Student: Which surface does this minibinder cover on its target, a bacterial ERF family protein?

Target: MSEIIKVLSTIQQKIKAKKDAKNKFAKYEYRTIESILENYKKASEGLETTLTFSEKILCDFDGKIILEATAILQKANESISSNAIVEIDYNHKGMSKEQIWGTASTYAKKRAVSSLLCLDDSEDDPDSLDNDENPNSNSLVDEIKNLAKINNVAIEQILKCEKLKSLENAKPEQLHKILDNLRS

Starting binder: VTVELTLSELGELRVTLTMALLQLFAEMDKTPEDESNADYFKYLHERQNKIERLHRKVDAAYKEAAQ

Predicted structure:
């Protein structure tokens, strides 16, 4: 019991440390189950753990299906798990039954493993970055610089287009405008 | 801005947002991952992030209202 908790905590801390060492733009790489599993493999290196999934249908109310996915971290005889429930409309006319099941399964697993590894909503949500009216201008500037590099946009061009002398002296509202333009 | 929603409305939104995400995932699955689609995938991932964020907010509100 305590060994599996220590291992889980280690994995969670390593994943958080990697996210903190990368710019905030790299957070999009955790948005797929494939990306999450790849980061799990790196964070769990040498810990001799396995990560597996199970699924079940909890109920079906006239095609409104409640699907449960469970993510299971195991080491030796110990395991710890987290689950997620996804309610779907199996009669949705815009998708085939196979598409609904395949995508719902993947999404439910993604939510379950995200919960297990503490990839919570607040780290992925720009609004939850707690944009106080002023104090995190430097973090916004860093994000602009990284996103501009990814998009091959020169900082000097951004400054000219926005009529700014520097990013560091821009108001938070202007910085958010620049971010929105780069993210589009 | 704030909006007042009933438990029933939150429930309907929760399922609607889920189905929108599943449609988006199906579109990604059928789209070849190559350079000609790189901008399209960037758009799809941006849509995914916005909808997942909204879905998490609605899901949390639904769970709180159902208590």

Tutor: The 67-residue binder lays two helices against a target helix and the neighbouring strand and loops. Its first helix covers a largely nonpolar patch including target I88, M95, I100 and Y107, while its second meets charged residues such as target K110 and D121. All structures and binding changes here come from a model's predictions, not from measurement.

Student: Taking the start as the incumbent, our best design so far, characterise the effect of L22M+Q48D+R56N.

Tutor: Predicted binding suffers. L22 rests against target M95, T103, A104 and Y107, Q48 hydrogen-bonds to the backbone of target R31, and R56 pairs with target D121. The candidate cannot be placed reliably; losing that charge pair may contribute.

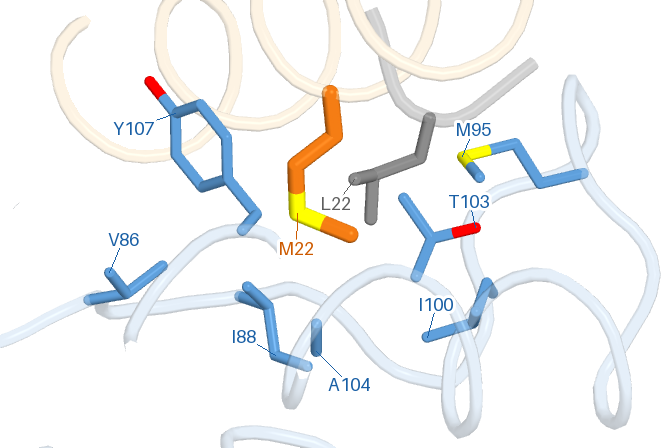
L22M near target M95, T103, A104 and Y107, with the old side chain gray, the new one orange and target residues blue. Throughout, dashed lines are the polar contacts of just the one model drawn; only those that persist from model to model count as bonds in the text.

Student: Would F25W+E46M+Q48N bind better or worse than the incumbent?

Tutor: Worse, the model predicts, with no dependable placement. Binder F25 lies against target T103 and Y107, where tryptophan may be too large, and asparagine may fall short of target R31. E46 has no steady partner to lose.

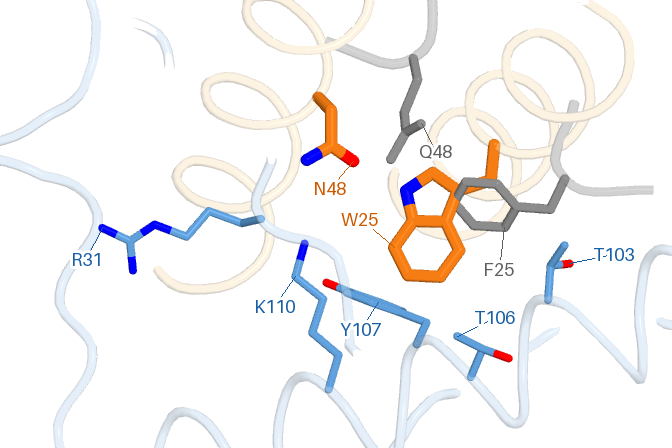
F25W+Q48N with target R31, T103 and Y107.

Student: Does F25S+H45N tend to improve or spoil binding?

Tutor: It tends to spoil predicted binding. The candidate's position is uncertain, but H45 only grazes target T32, so I suspect the loss of the binder's F25 ring from target T103 and Y107.

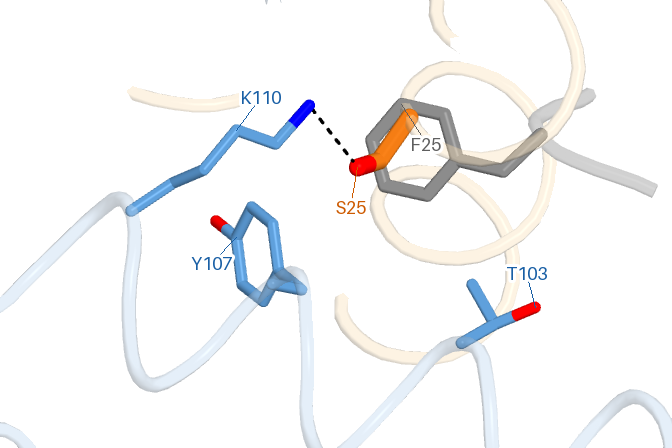
F25S beside target T103, Y107 and K110.

Student: What is the effect of R14K+E52A?

Tutor: Modelled binding suffers, and no clear arrangement emerges. Lysine keeps the charge that R14 offers target E87, but alanine cannot reproduce E52's salt bridge to target K110.

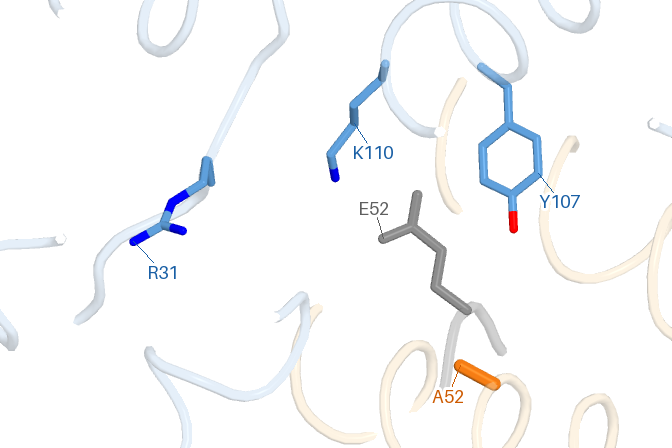
E52A beside target Y107 and K110.

Student: Would L21I+L22M bind better or worse?

Tutor: Better, by prediction, and it becomes the incumbent. I21 still touches target Y107, while the flexible M22 leaves that ring and reaches target I88 and I100, perhaps filling the nonpolar patch more fully. As the binder shifts, its F25 gains target T106 and M19 loses target I100.

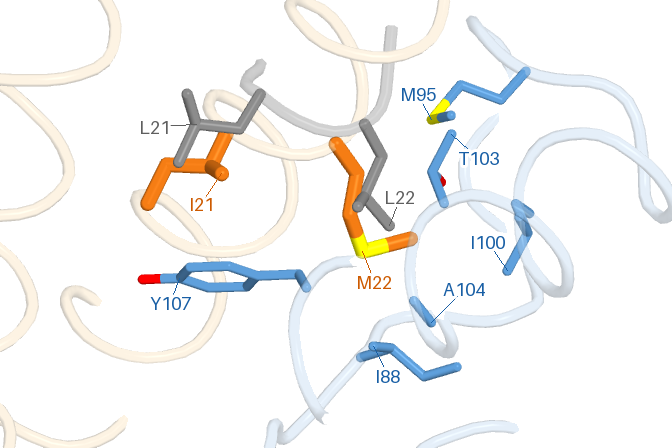
L21I+L22M among target I88, M95, I100 and Y107.

Student: Does I21L+H45Y tend to help or harm?

Tutor: It is expected to harm binding greatly. I21 lies on target Y107 and H45 now on target Y28. Different branching or a larger ring could disturb either contact, but without a trustworthy structure the cause stays open.

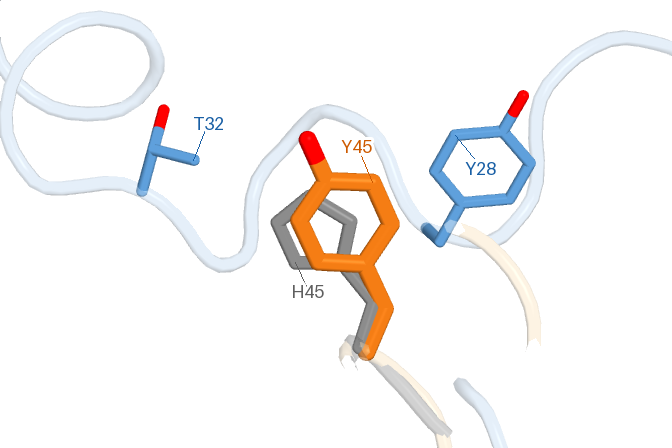
H45Y overlaid on the incumbent's pose, near target Y28 and T32.

Student: Characterise M22L+Q23M+H45Y.

Tutor: Predicted binding suffers badly. M23 and Y45 keep their respective partners, target M95 and Y28, but L22 trades target I88, M95 and I100 for Y107. The binder moves, and E52 loses target Y107 and its salt bridge to target K110, which may outweigh the packing gained elsewhere.

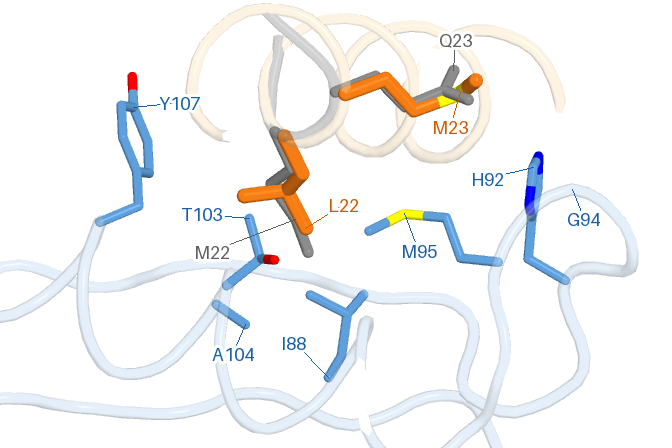
M22L+Q23M near target M95, T103 and Y107, with the old binder overlaid on the new pose.

Student: Would V15I+H55Y do better or worse?

Tutor: Far worse in the model, with no settled placement. V15 touches target E87, and H55 both lies against and hydrogen-bonds to target Y107. Both edits add bulk, and their effects cannot be separated here.

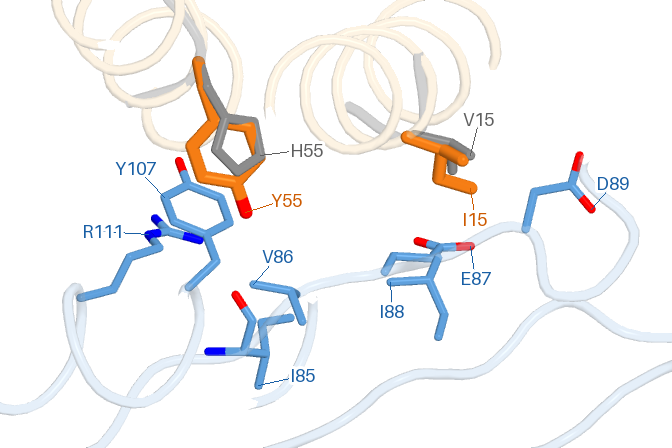
V15I+H55Y overlaid on the incumbent's pose, near target E87 and Y107.

Student: Tell me whether V15I+T18S+M22L improves or spoils binding.

Tutor: It improves predicted binding, and all three edits carry forward. The larger I15 extends from target E87 to K64, I88 and D89. Where T18 touches target Y107, S18 hydrogen-bonds to the backbone of target E87, and L22 sits among target V86, T103, A104 and Y107. In the shifted pose E12 pairs with target K64, although E52 loses its salt bridge and H55 its bond to target Y107. A closer fit along the strand plausibly compensates, and which residue suits position 22 seems to depend on its neighbours.

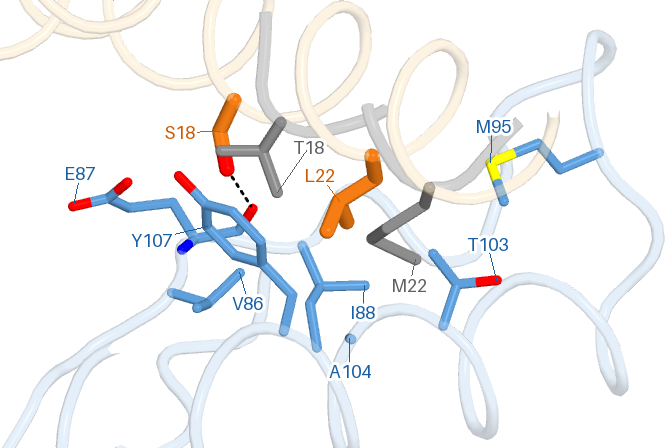
T18S+M22L among target V86, E87, A104 and Y107.

Student: How does E12R+E33D+E52D affect binding?

Tutor: Computed binding suffers heavily. Reversing the charge at position 12 removes the salt bridge to target K64, and the shorter D52 only brushes target Y107, to which the incumbent's E52 hydrogen-bonds. D33 preserves a salt bridge to target R31, so it looks less responsible.

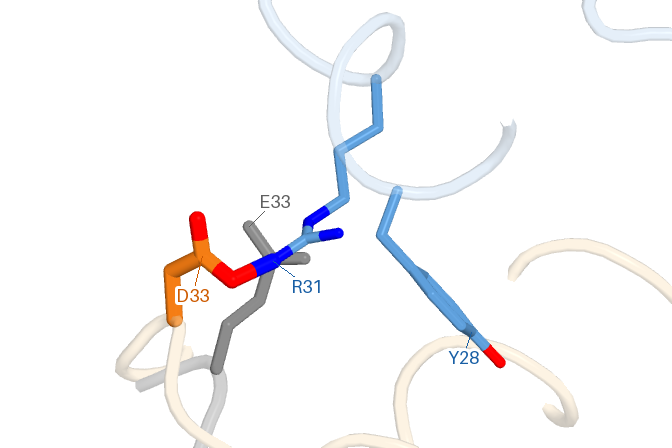
E33D near target Y28 and R31.

Student: Would I15H+E33Y+E52Y bind better or worse?

Tutor: Far worse, as modelled. The more polar H15 loses target I88 and D89, and Y52 gives up the hydrogen bond to target Y107. Y33 exchanges its salt bridge for packing against target F25 and Y28 and backbone hydrogen bonds, apparently too little to compensate.

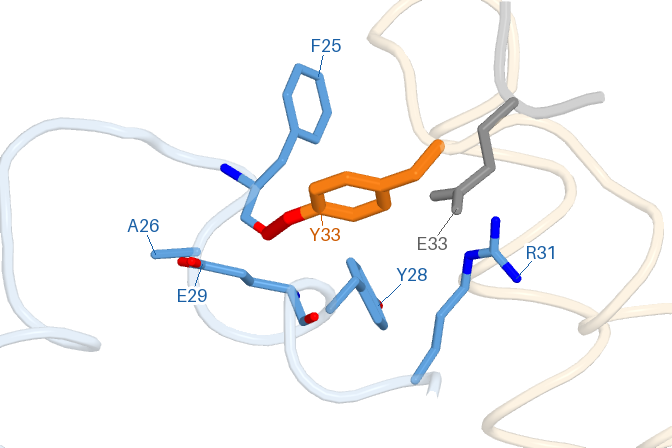
E33Y among target F25, Y28, E29 and R31.

Student: Does E33D+K42A+E46R tend to improve or spoil things?

Tutor: It seems to do neither in the prediction, so the incumbent stays. D33 loses target R31 this time, A42 settles against target Y28, which K42 only skims, and position 46 still lacks a steady partner. The loss and gain may cancel.

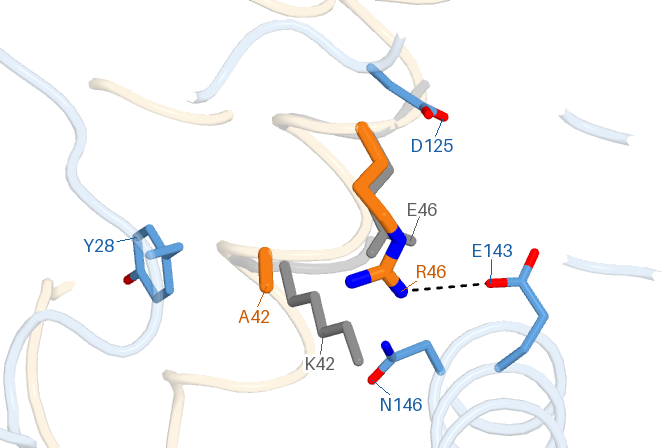
K42A+E46R with target Y28, D125, E143 and N146, the old binder overlaid on the new pose.

Student: Characterise the effect of A26N+Q48F+E52F.

Tutor: Predicted binding suffers severely, and the candidate has no reliable position. A26 lightly touches target M95 and T103, and Q48 target Y107, so larger residues might crowd them. Phenylalanine also cannot make E52's hydrogen bond to target Y107.

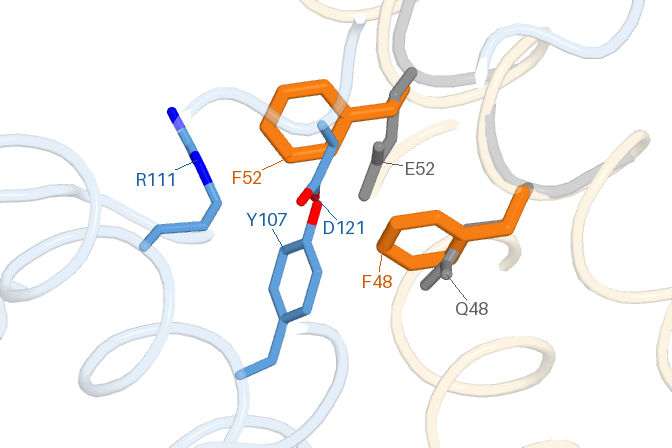
Q48F+E52F overlaid on the incumbent's pose, near target Y107, R111 and D121.

Student: Would P32I+Q48F bind better or worse?

Tutor: Better, the model predicts, making it the incumbent. P32 has no steady contact, whereas I32 lies against target F25 and Y30, and F48 turns a glancing touch on target Y107 into packing. Nonpolar side chains plausibly suit these aromatic rings. The pose adjusts, bringing E35 to target K24, F41 to target F25 and H45 to target Y30. Q48F's earlier result may therefore reflect its companions.

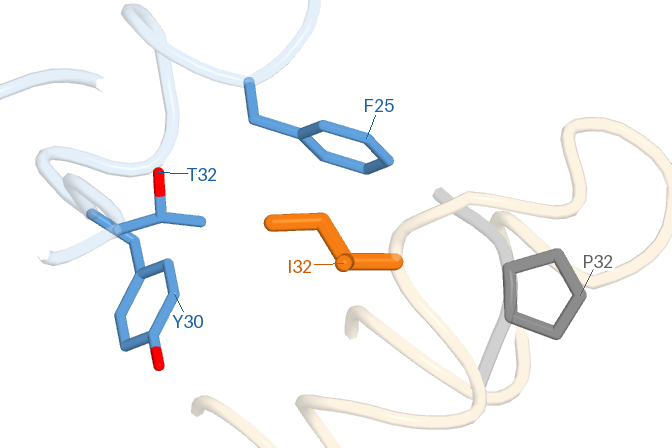
P32I beside target F25, Y30 and T32.

Student: Does R14K+S18T+I32Y tend to help or harm?

Tutor: It harms predicted binding greatly. K14 and T18 retain their polar bonds to target E87 but stop packing against it, and Y32 trades target F25 for T32. I15 also loses target I88, and L22 target V86, suggesting that polar bonds need a close fit around them.

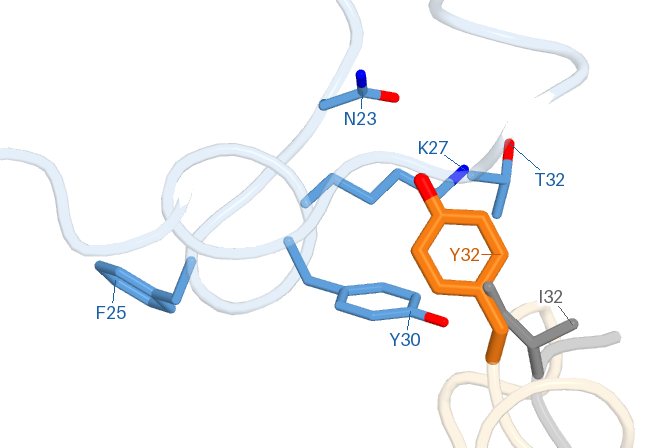
I32Y beside target F25, Y30 and T32.

Student: What does M19W+H45W+R53M do to binding?

Tutor: It suffers sharply in the model. M19 nestles among target I88, D89, H92 and I100, whereas W19 keeps only target H92, probably being too broad and rigid. M53 loses target D125, and although W45 adds target D121, that does not rescue the candidate.

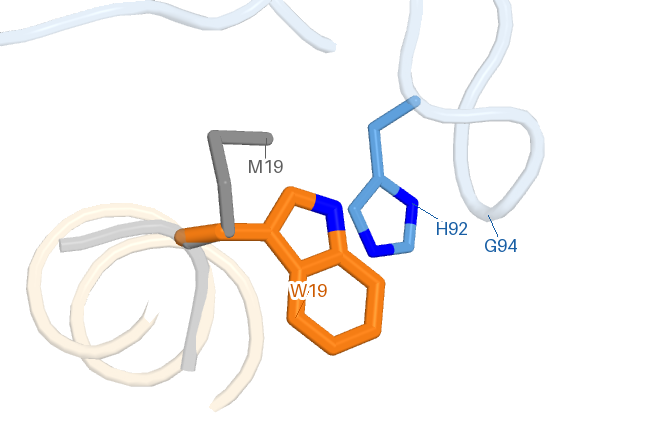
M19W near target H92 and G94, with the old binder overlaid on the new pose.

Student: Would S18H+F41I+H55Y bind better or worse?

Tutor: Far worse, by prediction, with no convincing placement. S18 and H55 both hydrogen-bond to target E87, where larger rings may not fit, and isoleucine removes the aromatic face that F41 offers target F25 and Y30.

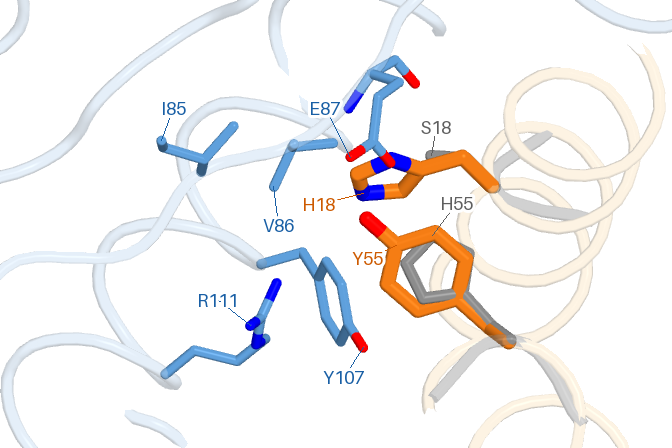
S18H+H55Y overlaid on the incumbent's pose, near target V86, E87 and Y107.

Student: Which design comes out best overall?

Tutor: The one carrying V15I+T18S+L21I+P32I+Q48F, with leucine restored at position 22. Its predicted binding is far better than the start's, and its interface is modelled with confidence.

Final binder: VTVELTLSELGELRITLSMAILQLFAEMDKTIEDESNADYFKYLHERFNKIERLHRKVDAAYKEAAQ

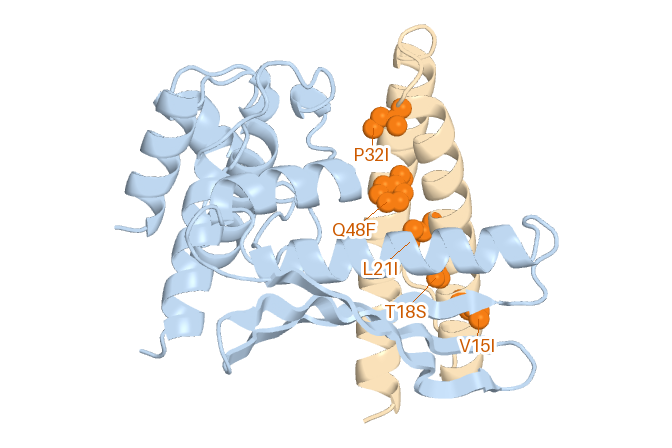
The final complex, with the target pale blue, the binder pale orange and side chains that differ from the start as orange spheres.

Student: So what does this target want from a binder?

Tutor: The edits come in groups, so individual preferences are inferences. Along the target's strands, the predictions favor isoleucine at binder position 15, a small hydrogen-bonding serine at 18, and complementary charges: E12 for target K64 and R14 for target E87. On the nonpolar patch they favor flexible M19 and aliphatic L22, with binder I21, F25 and F48 around target Y107 and E52 long enough to hydrogen-bond to it. Binder I32, F41 and H45 cover the aromatic cluster of target F25, Y28 and Y30, while R56 and K57 meet the acidic target D125 and D127.

The predictions disfavor candidates that reverse the charge at 12, replace binder F25 or E52, put histidine at 15 or 18, or bring bulkier rings to 19, 32, 45 or 55. Added bulk appears useful where it reaches an aromatic surface without dislodging the contacts already in place.